The target was the HTH-type transcriptional regulator SarZ from Finegoldia magna.

Target sequence: MNTKKSMAVYIYMSRVINTLRRENNKLILKHNLTLGQFAVMEALYSKGRLSTGEVMEKILSTSGNIPVIVKNLEKDGFITRKQDEADKRRYILDLTDKGKDLMDEIVPENLKFMDELISLWDDEDKKELIILMNKFRRKYEEENFE

Starting minibinder sequence: NNISLEEFLKKLKPKFIKLAKEYLKKAEKSKDKGFVDDALEEAAEFAVNDLLDESFDIDENTDDETFENYFEHKRKGYKLMKKEKKEFLKQ

Here is the predicted structure of the unmutated complex.
Amino acid sequence: MNTKKSMAVYIYMSRVINTLRRENNKLILKHNLTLGQFAVMEALYSKGRLSTGEVMEKILSTSGNIPVIVKNLEKDGFITRKQDEADKRRYILDLTDKGKDLMDEIVPENLKFMDELISLWDDEDKKELIILMNKFRRKYEEENFE
Amino acid sequence: NNISLEEFLKKLKPKFIKLAKEYLKKAEKSKDKGFVDDALEEAAEFAVNDLLDESFDIDENTDDETFENYFEHKRKGYKLMKKEKKEFLKQ
């Protein structure tokens, strides 16, 4: 296997993600949130109440420590966190009204911004990227299932 | 194009401090203490990753030594950021 090509792919993918995160951060910071905080709140906004584990599963791409971010969002009044009575290791998370109001403002703005940013790739580029990414996902699922 | 580890680490500290100050300026408008804690973590991450992107010219022809340096700088950069976050909070 050619290690140079594999490492270049990894680094280029990392650079793309860093560029998208850096530019997205410019928008999110205007609302006094970090990207990690926004990711947690967006998961709750789109999916409703989730356990901490479910949030962690859905936003694996964030670099932040999700349990710490959850505590900080609770401290600032954006989410509630309740220990699950049936399993005291589980916490159930939900947006407060303060959190919902903020996400109502940010989410439409963020969708438009991210579309504009990702549209640096034209429609043909986006199609090819989706094909390649699906190819990787399908191969991974086939080879890593027992 | 390939910055030495010593020069990388020397450039990293002021880059982090600039980002941390920008984040804290926004925090002064907000009483959200959780934002401050999470913001410094992200400033450290962006400082390292942005400097790596600026410092290494990577393509399909890049040699193994350059890849090794990239990852070493990344590891040592994150180690320095852990120290610098603690120092920044003391101020």

All the structures and binding outcomes described here were computed, not measured.

## Variant 1

With Ser30Thr, Asp38Asn, Asp50Asn and Tyr70Phe in the binder, predicted binding was about the same as for the parent sequence, here the starting design. Asn38 kept the hydrogen bonds to the target's Gln37 and Asn72, while Asn50 traded a salt bridge with target Arg22 for a hydrogen bond. Thr30 and Phe70 still lay against the target's Asn32 and Ile11, respectively. Similar shapes apparently did similar jobs, and the parent sequence was kept.

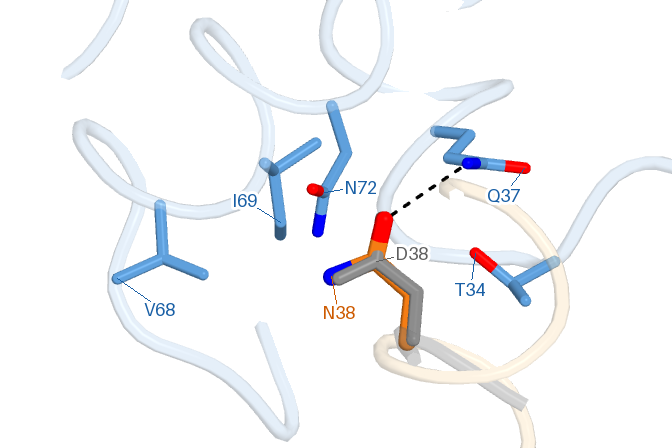
Asp38Asn, with the old side chain gray, the new one orange, and target residues including Thr34, Gln37 and Asn72 blue. Here and below, any dashes link polar atoms that lie close in one sampled model; the text goes by what most predictions agree on, which may be fewer bonds.

## Variant 2

For the Asp32Asn, Phe35Trp, Glu42Lys and Asp50Glu variant, predicted affinity declined, and the binder could not be placed reliably. In the parent sequence, Glu42 on the second helix had hydrogen-bonded to the backbone of the target's Leu35 and Gly36. A lysine side chain cannot accept such bonds, which may have mattered, as may the extra bulk at position 35. The set was dropped.

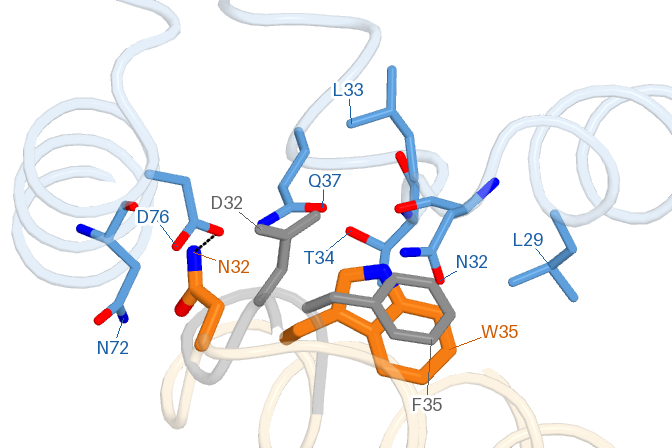
Phe35Trp and Asp32Asn, with the target's Leu29, Asn32, Leu33, Thr34 and Asp76.

## Variant 3

Asp38Leu, Glu42Ala and Leu52Ala made the design bind worse in the prediction and were not kept. Leu38 rested against the target's Thr34, Gln37 and Ile69 without aspartate's hydrogen bonds. Ala42 lost the bonds to the target backbone at Leu35 and Gly36, whereas Leu52 had only grazed target Arg15. The lost polar contacts seemed the likelier cost, though no substitution was tested alone.

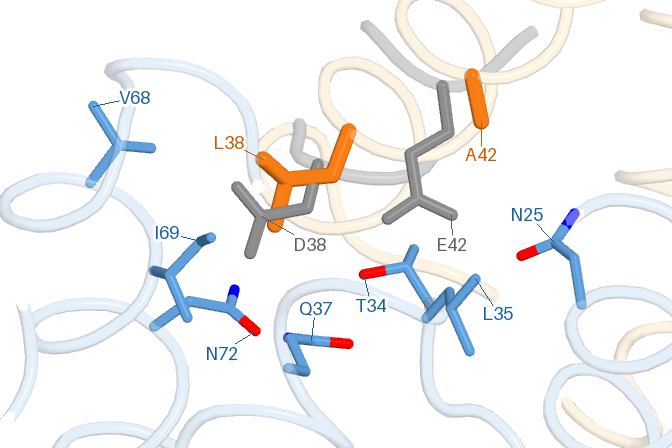
Asp38Leu and Glu42Ala, with the target's Thr34, Leu35, Gln37 and Ile69.

## Variant 4

On this prediction, Glu42Gln, Glu45Gln and Tyr70Phe made binding weaker. Gln42 hydrogen-bonded to the target's Arg21 instead of its backbone, and Gln45 lost both the salt bridge to that arginine and a hydrogen bond to target Ser63. Since Tyr70Phe had been tolerated earlier, suspicion fell on the neutralized glutamates. The parent sequence stayed.

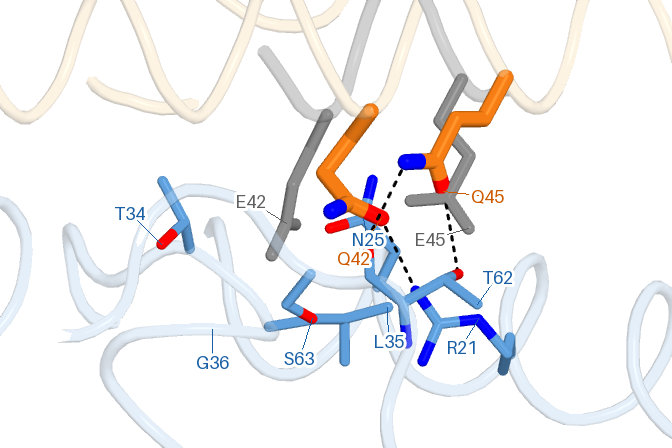
Glu42Gln and Glu45Gln, with the target's Arg21, Leu35, Gly36 and Ser63.

## Variant 5

With Lys26Glu, Asp32Ala, Phe35Lys and Glu45Asp in place, computed binding was far weaker than for the parent sequence, and no trustworthy complex emerged. The binder's Phe35 had nestled among the target's Leu29, Asn32, Leu33 and Thr34. Putting a charge beside those leucines was plausibly costly, but the other substitutions could have contributed. None was retained.

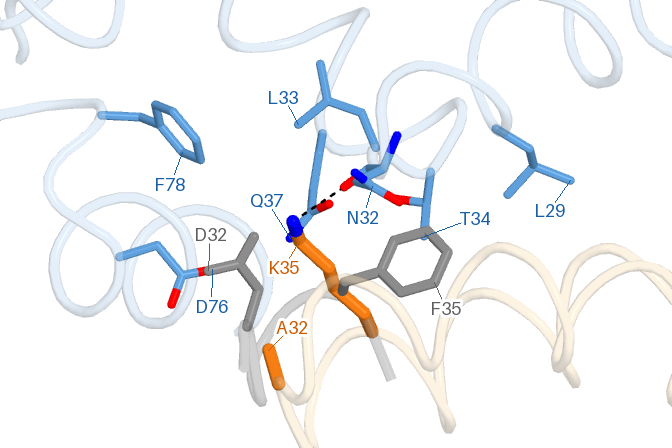
Phe35Lys and Asp32Ala, with the target's Leu29, Leu33, Asp76 and Phe78.

## Variant 6

For the Asp32Thr, Lys33Arg, Phe46Tyr and Asp53Asn variant, modelled affinity fell sharply. Its docking was uncertain, so we had only the old contacts to go on. The binder's Phe46 had lain against the target's Arg21, Arg22, Asn25 and Leu35, where an added hydroxyl might not fit. Asp53Asn also removed the charge that had paired with target Arg15. The variant was discarded.

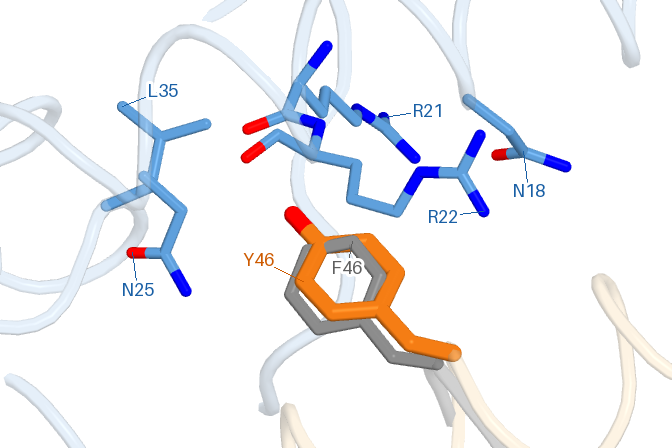
Phe46Tyr, with the target's Arg21, Arg22, Asn25 and Leu35.

## Variant 7

Phe35Leu, Asp53His and Phe71Thr were predicted to make the design bind far worse, leaving its position unresolved. Phe71, on the binder's third helix, had covered the target's Met7, Tyr10 and Ile11, a greasy patch that a small, polar threonine would probably cover poorly. The ring at position 35 and the acid facing target Arg15 went too, so the blame could not be divided. Nothing carried forward.

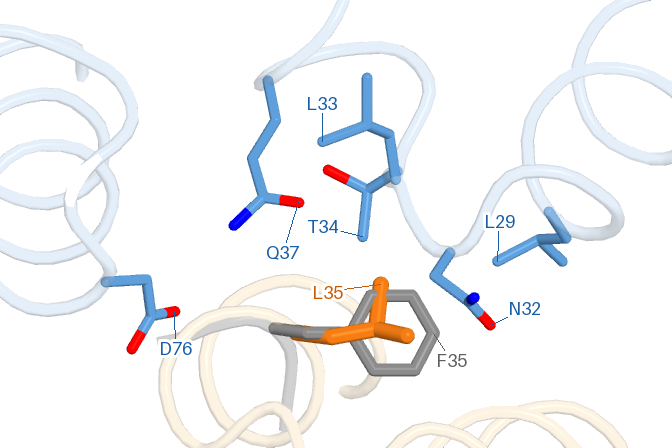
Phe35Leu, with the target's Leu29, Asn32, Leu33 and Thr34.

## Variant 8

By this calculation, Lys26Ser, Gly34Ser and Asp38Gln left binding about the same. Ser26 lost touch with target Leu29, and Gln38 stayed against the target's Thr34 and Gln37 but gave up the hydrogen bonds. Ser34 bonded to target Asn72 in place of glycine's backbone bonds to target Gln37 and Asp76, perhaps offering some compensation. The parent sequence was unchanged.

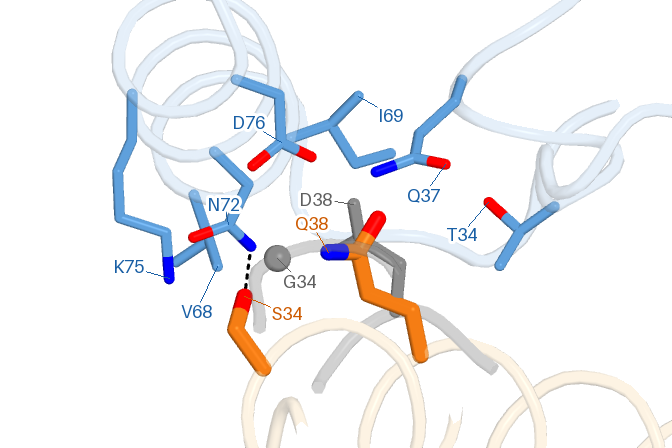
Asp38Gln and Gly34Ser, with the target's Thr34, Gln37, Asn72 and Asp76.

## Variant 9

With Asp32Asn, Asp38Glu, Glu45Gln and Asn69Asp in place, predicted binding roughly matched that of the parent sequence, which was kept. The binder's new Asn32 hydrogen-bonded to target Asp76, easing a like-charge encounter but giving up a salt bridge to target Lys98. Glu38 preserved aspartate's hydrogen bonds, and binder position 69 made no lasting contact. Gln45 again lost the bridge to target Arg21, hinting that Glu42Gln had been the greater problem in variant 4.

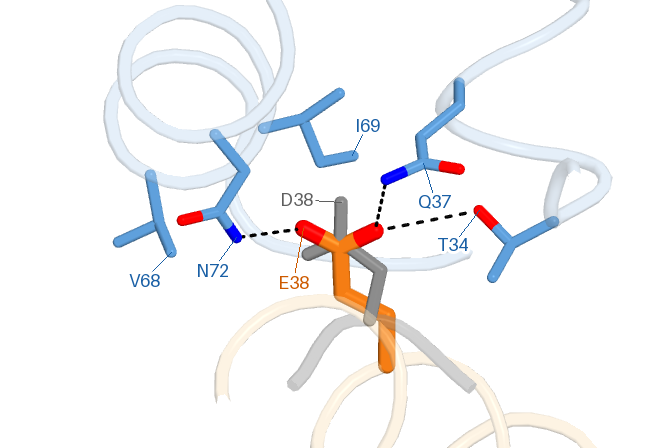
Asp38Glu, with the target's Thr34, Gln37, Ile69 and Asn72.

## Variant 10

For the Phe35Ile, Glu45Asp and Phe71Met variant, computed affinity declined steeply, with no dependable binding geometry. Both phenylalanine replacements were hydrophobic, so greasiness alone may have been insufficient against the target surfaces around Leu33 and Tyr10. Alternatively, the shorter Asp45 may have sat badly beside target Arg21. These substitutions were left behind.

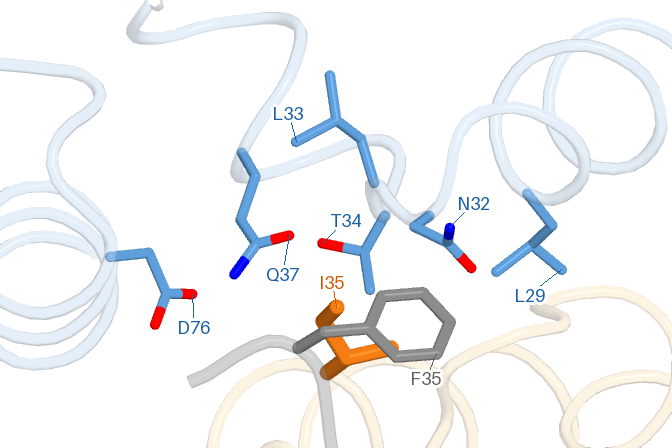
Phe35Ile, with the target's Leu29, Asn32, Leu33 and Thr34.

## Variant 11

Phe46Tyr, Asp50Asn, Asp53His and Phe56Leu made the modelled design bind far worse, and no credible arrangement was found. The binder's Asp50 and Asp53 had formed salt bridges with the target's Arg22 and Arg15, while Phe56 had bonded to the latter through its backbone. Asp50Asn had been tolerated before, but losing both acids, or adding the hydroxyl at position 46, may have been too much. The set was rejected.

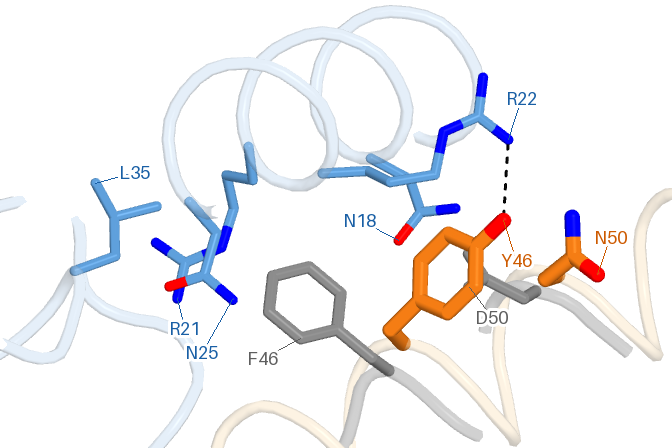
Phe46Tyr and Asp50Asn, with the target's Asn18, Arg21, Arg22 and Asn25.

## Variant 12

On this prediction, Ala27Ser, Asp38Leu and Asp59Thr made binding far stronger, and the variant became the parent sequence. In the loop after the binder's first helix, Ser27 gained a hydrogen bond to target Asn32, and its neighbors Glu28 and Lys29 engaged that residue too. Leu38 gave up hydrogen bonding but laid a nonpolar surface against the target's Thr34, Gln37, Ile69 and Asn72. Thr59 only brushed target Ala8.

Recall that Asp38Leu had also appeared in the weaker variant 3. The difference may have come from keeping Glu42, from the new loop contacts, or both, so leucine alone could not take the credit.

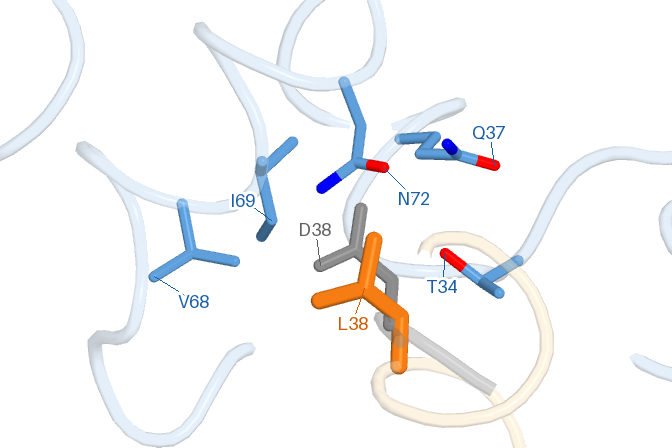
Asp38Leu, with the target's Thr34, Gln37, Val68, Ile69 and Asn72.

## Variant 13

With Leu38Tyr, Glu60Tyr and Phe67Lys in place, binding was expected to be far weaker than for the new parent sequence, and the complex could not be modelled reliably. Tyrosine may have overfilled the space by target Ile69, and Glu60Tyr removed an acid beside target Lys5. Lysine probably suited the target's Lys4, Met7, Ala8 and Ile11 poorly compared with the ring of Phe67. None was adopted.

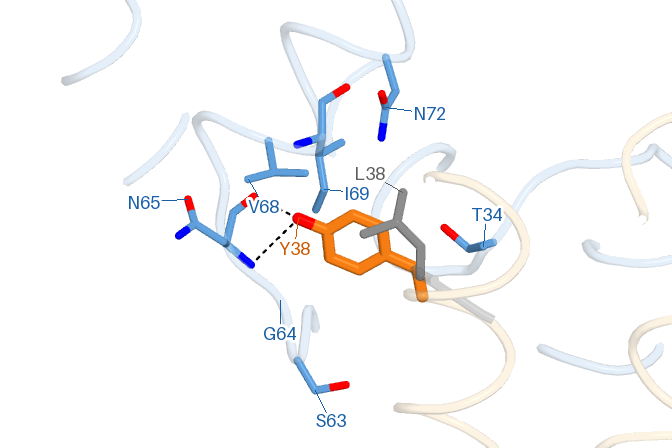
Leu38Tyr, with the target's Thr34, Val68, Ile69 and Asn72.

## Variant 14

For the Lys26Leu, Glu28Asp, Glu41Asp and Thr62Ser variant, predicted affinity improved, and all four entered the parent sequence. On the binder's first helix, the old lysine had only skimmed the target's Lys26, Leu29 and Lys30, whereas leucine settled against them. Adding nonpolar contact while removing a positive charge near those lysines was a plausible explanation, though not an isolated one. Asp28 kept the backbone bond to target Asn32, and binder positions 41 and 62 stayed peripheral.

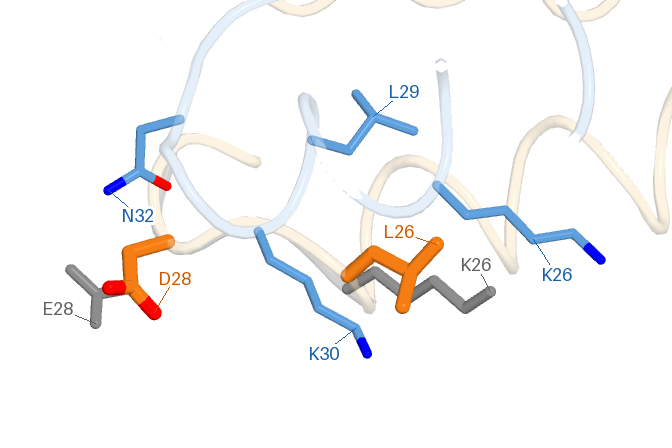
Lys26Leu and Glu28Asp, with the target's Lys26, Leu29, Lys30 and Asn32.

## Variant 15

Ser27Tyr, Glu45Ser, Asp53Glu and Ile58Tyr made the design bind far worse in the calculation and were dropped. Ser45 lost the links to the target's Arg21 and Ser63, and Glu53 lost the salt bridge to target Arg15, although it bonded to target Asn18. Tyr58 reached target Met7 but surrendered contact with the target's Arg15 and a backbone bond to its Tyr12. Tyr27 leaned on target Asn32, while the binder's Lys29 lost its bridge to target Asp76. These losses probably added up.

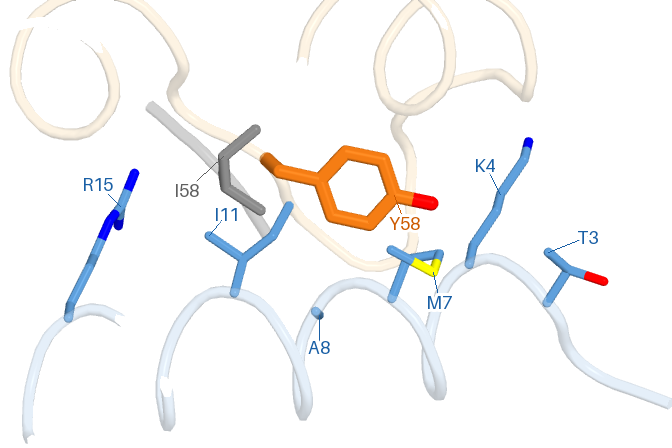
Ile58Tyr, with the target's Met7, Ala8, Ile11 and Arg15.

## Variant 16

As modelled, Leu19Phe, Asp53Glu and Asp63Glu made no real difference to binding, so the parent sequence stood. Binder positions 19 and 63 were at the fringe of the interface. Glu53 remained against target Arg15 without the salt bridge, suggesting that this bridge was dispensable, at least with an acid still nearby.

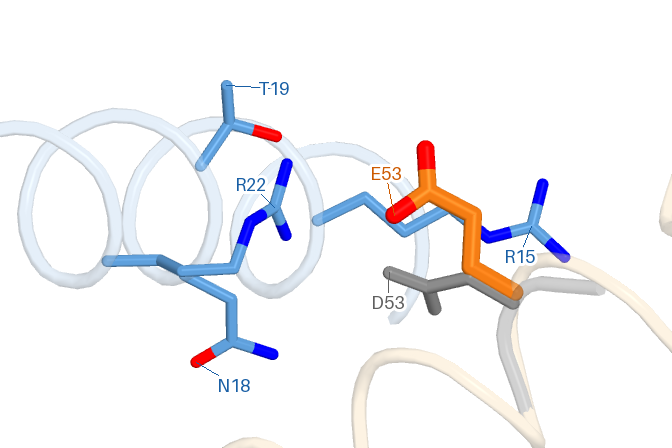
Asp53Glu, with the target's Arg15, Asn18 and Arg22.

## Variant 17

With Ser27Trp, Ala39Thr, Asn49Val and Tyr70Phe in place, predicted binding was far weaker than for the parent sequence, and the binder's placement was doubtful. Its small Ser27 and Ala39 had lightly touched the target near Asn32 and Thr34, so larger residues may have caused crowding. Val49 also removed a polar group beside target Asn18. The old contacts could not settle the cause, and the variant was set aside.

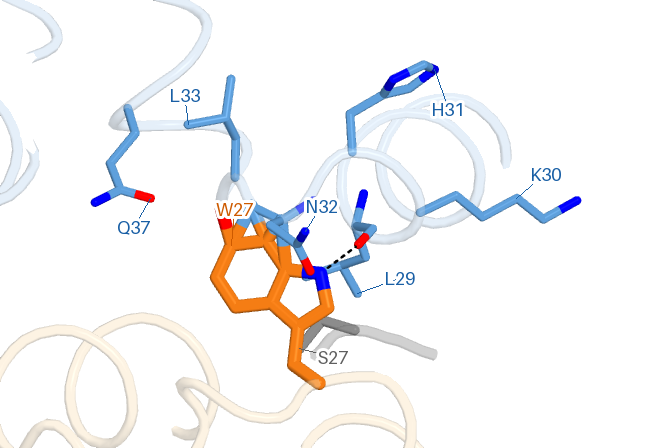
Ser27Trp, with the target's Leu29, Lys30, Asn32 and Leu33.

## What the target wanted

The best design was variant 14, which carried Lys26Leu, Ala27Ser, Glu28Asp, Asp38Leu, Glu41Asp, Asp59Thr and Thr62Ser. It had a confidently modelled interface and was predicted to bind far better than the start.

Final sequence: NNISLEEFLKKLKPKFIKLAKEYLKLSDKSKDKGFVDLALDEAAEFAVNDLLDESFDITENSDDETFENYFEHKRKGYKLMKKEKKEFLKQ

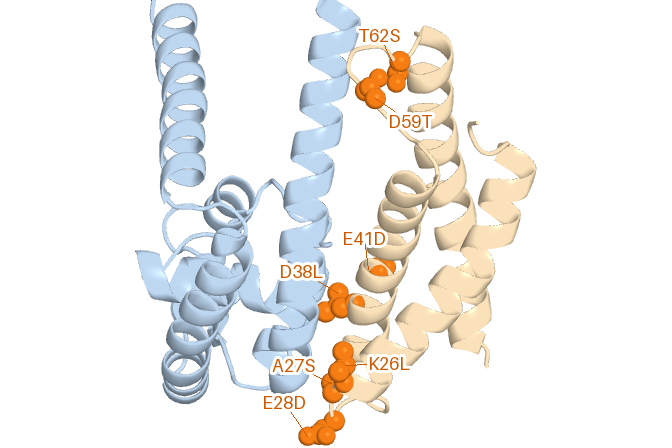
The final complex, with the target pale blue, the binder pale orange, and side chains that differ from the start as orange spheres.

So what did the predictions favor? First, they favored well-fitted nonpolar side chains: the binder's Leu26 against target Leu29, Phe35 against target Leu33 and Thr34, Leu38 beside target Ile69, and Phe46 along target Arg21 and Arg22. The binder's Ile58, Phe67, Tyr70 and Phe71 gathered around target Ile11, with phenylalanine also tolerated at position 70.

Second, they favored matching polar partners. The binder's Glu42 accepted hydrogen bonds from the target backbone, while acids at 45, 50 and 53 faced the target's Arg21, Arg22 and Arg15, although individual salt bridges appeared expendable. A small serine at binder position 27 went with a loop that engaged target Asn32.

Finally, the predictions disfavored variants that replaced Glu42 or the interface phenylalanines, removed the acid at 53, or put large aromatics at binder positions 27, 38 or 58. Because substitutions always came in groups, each of these preferences remained an inference.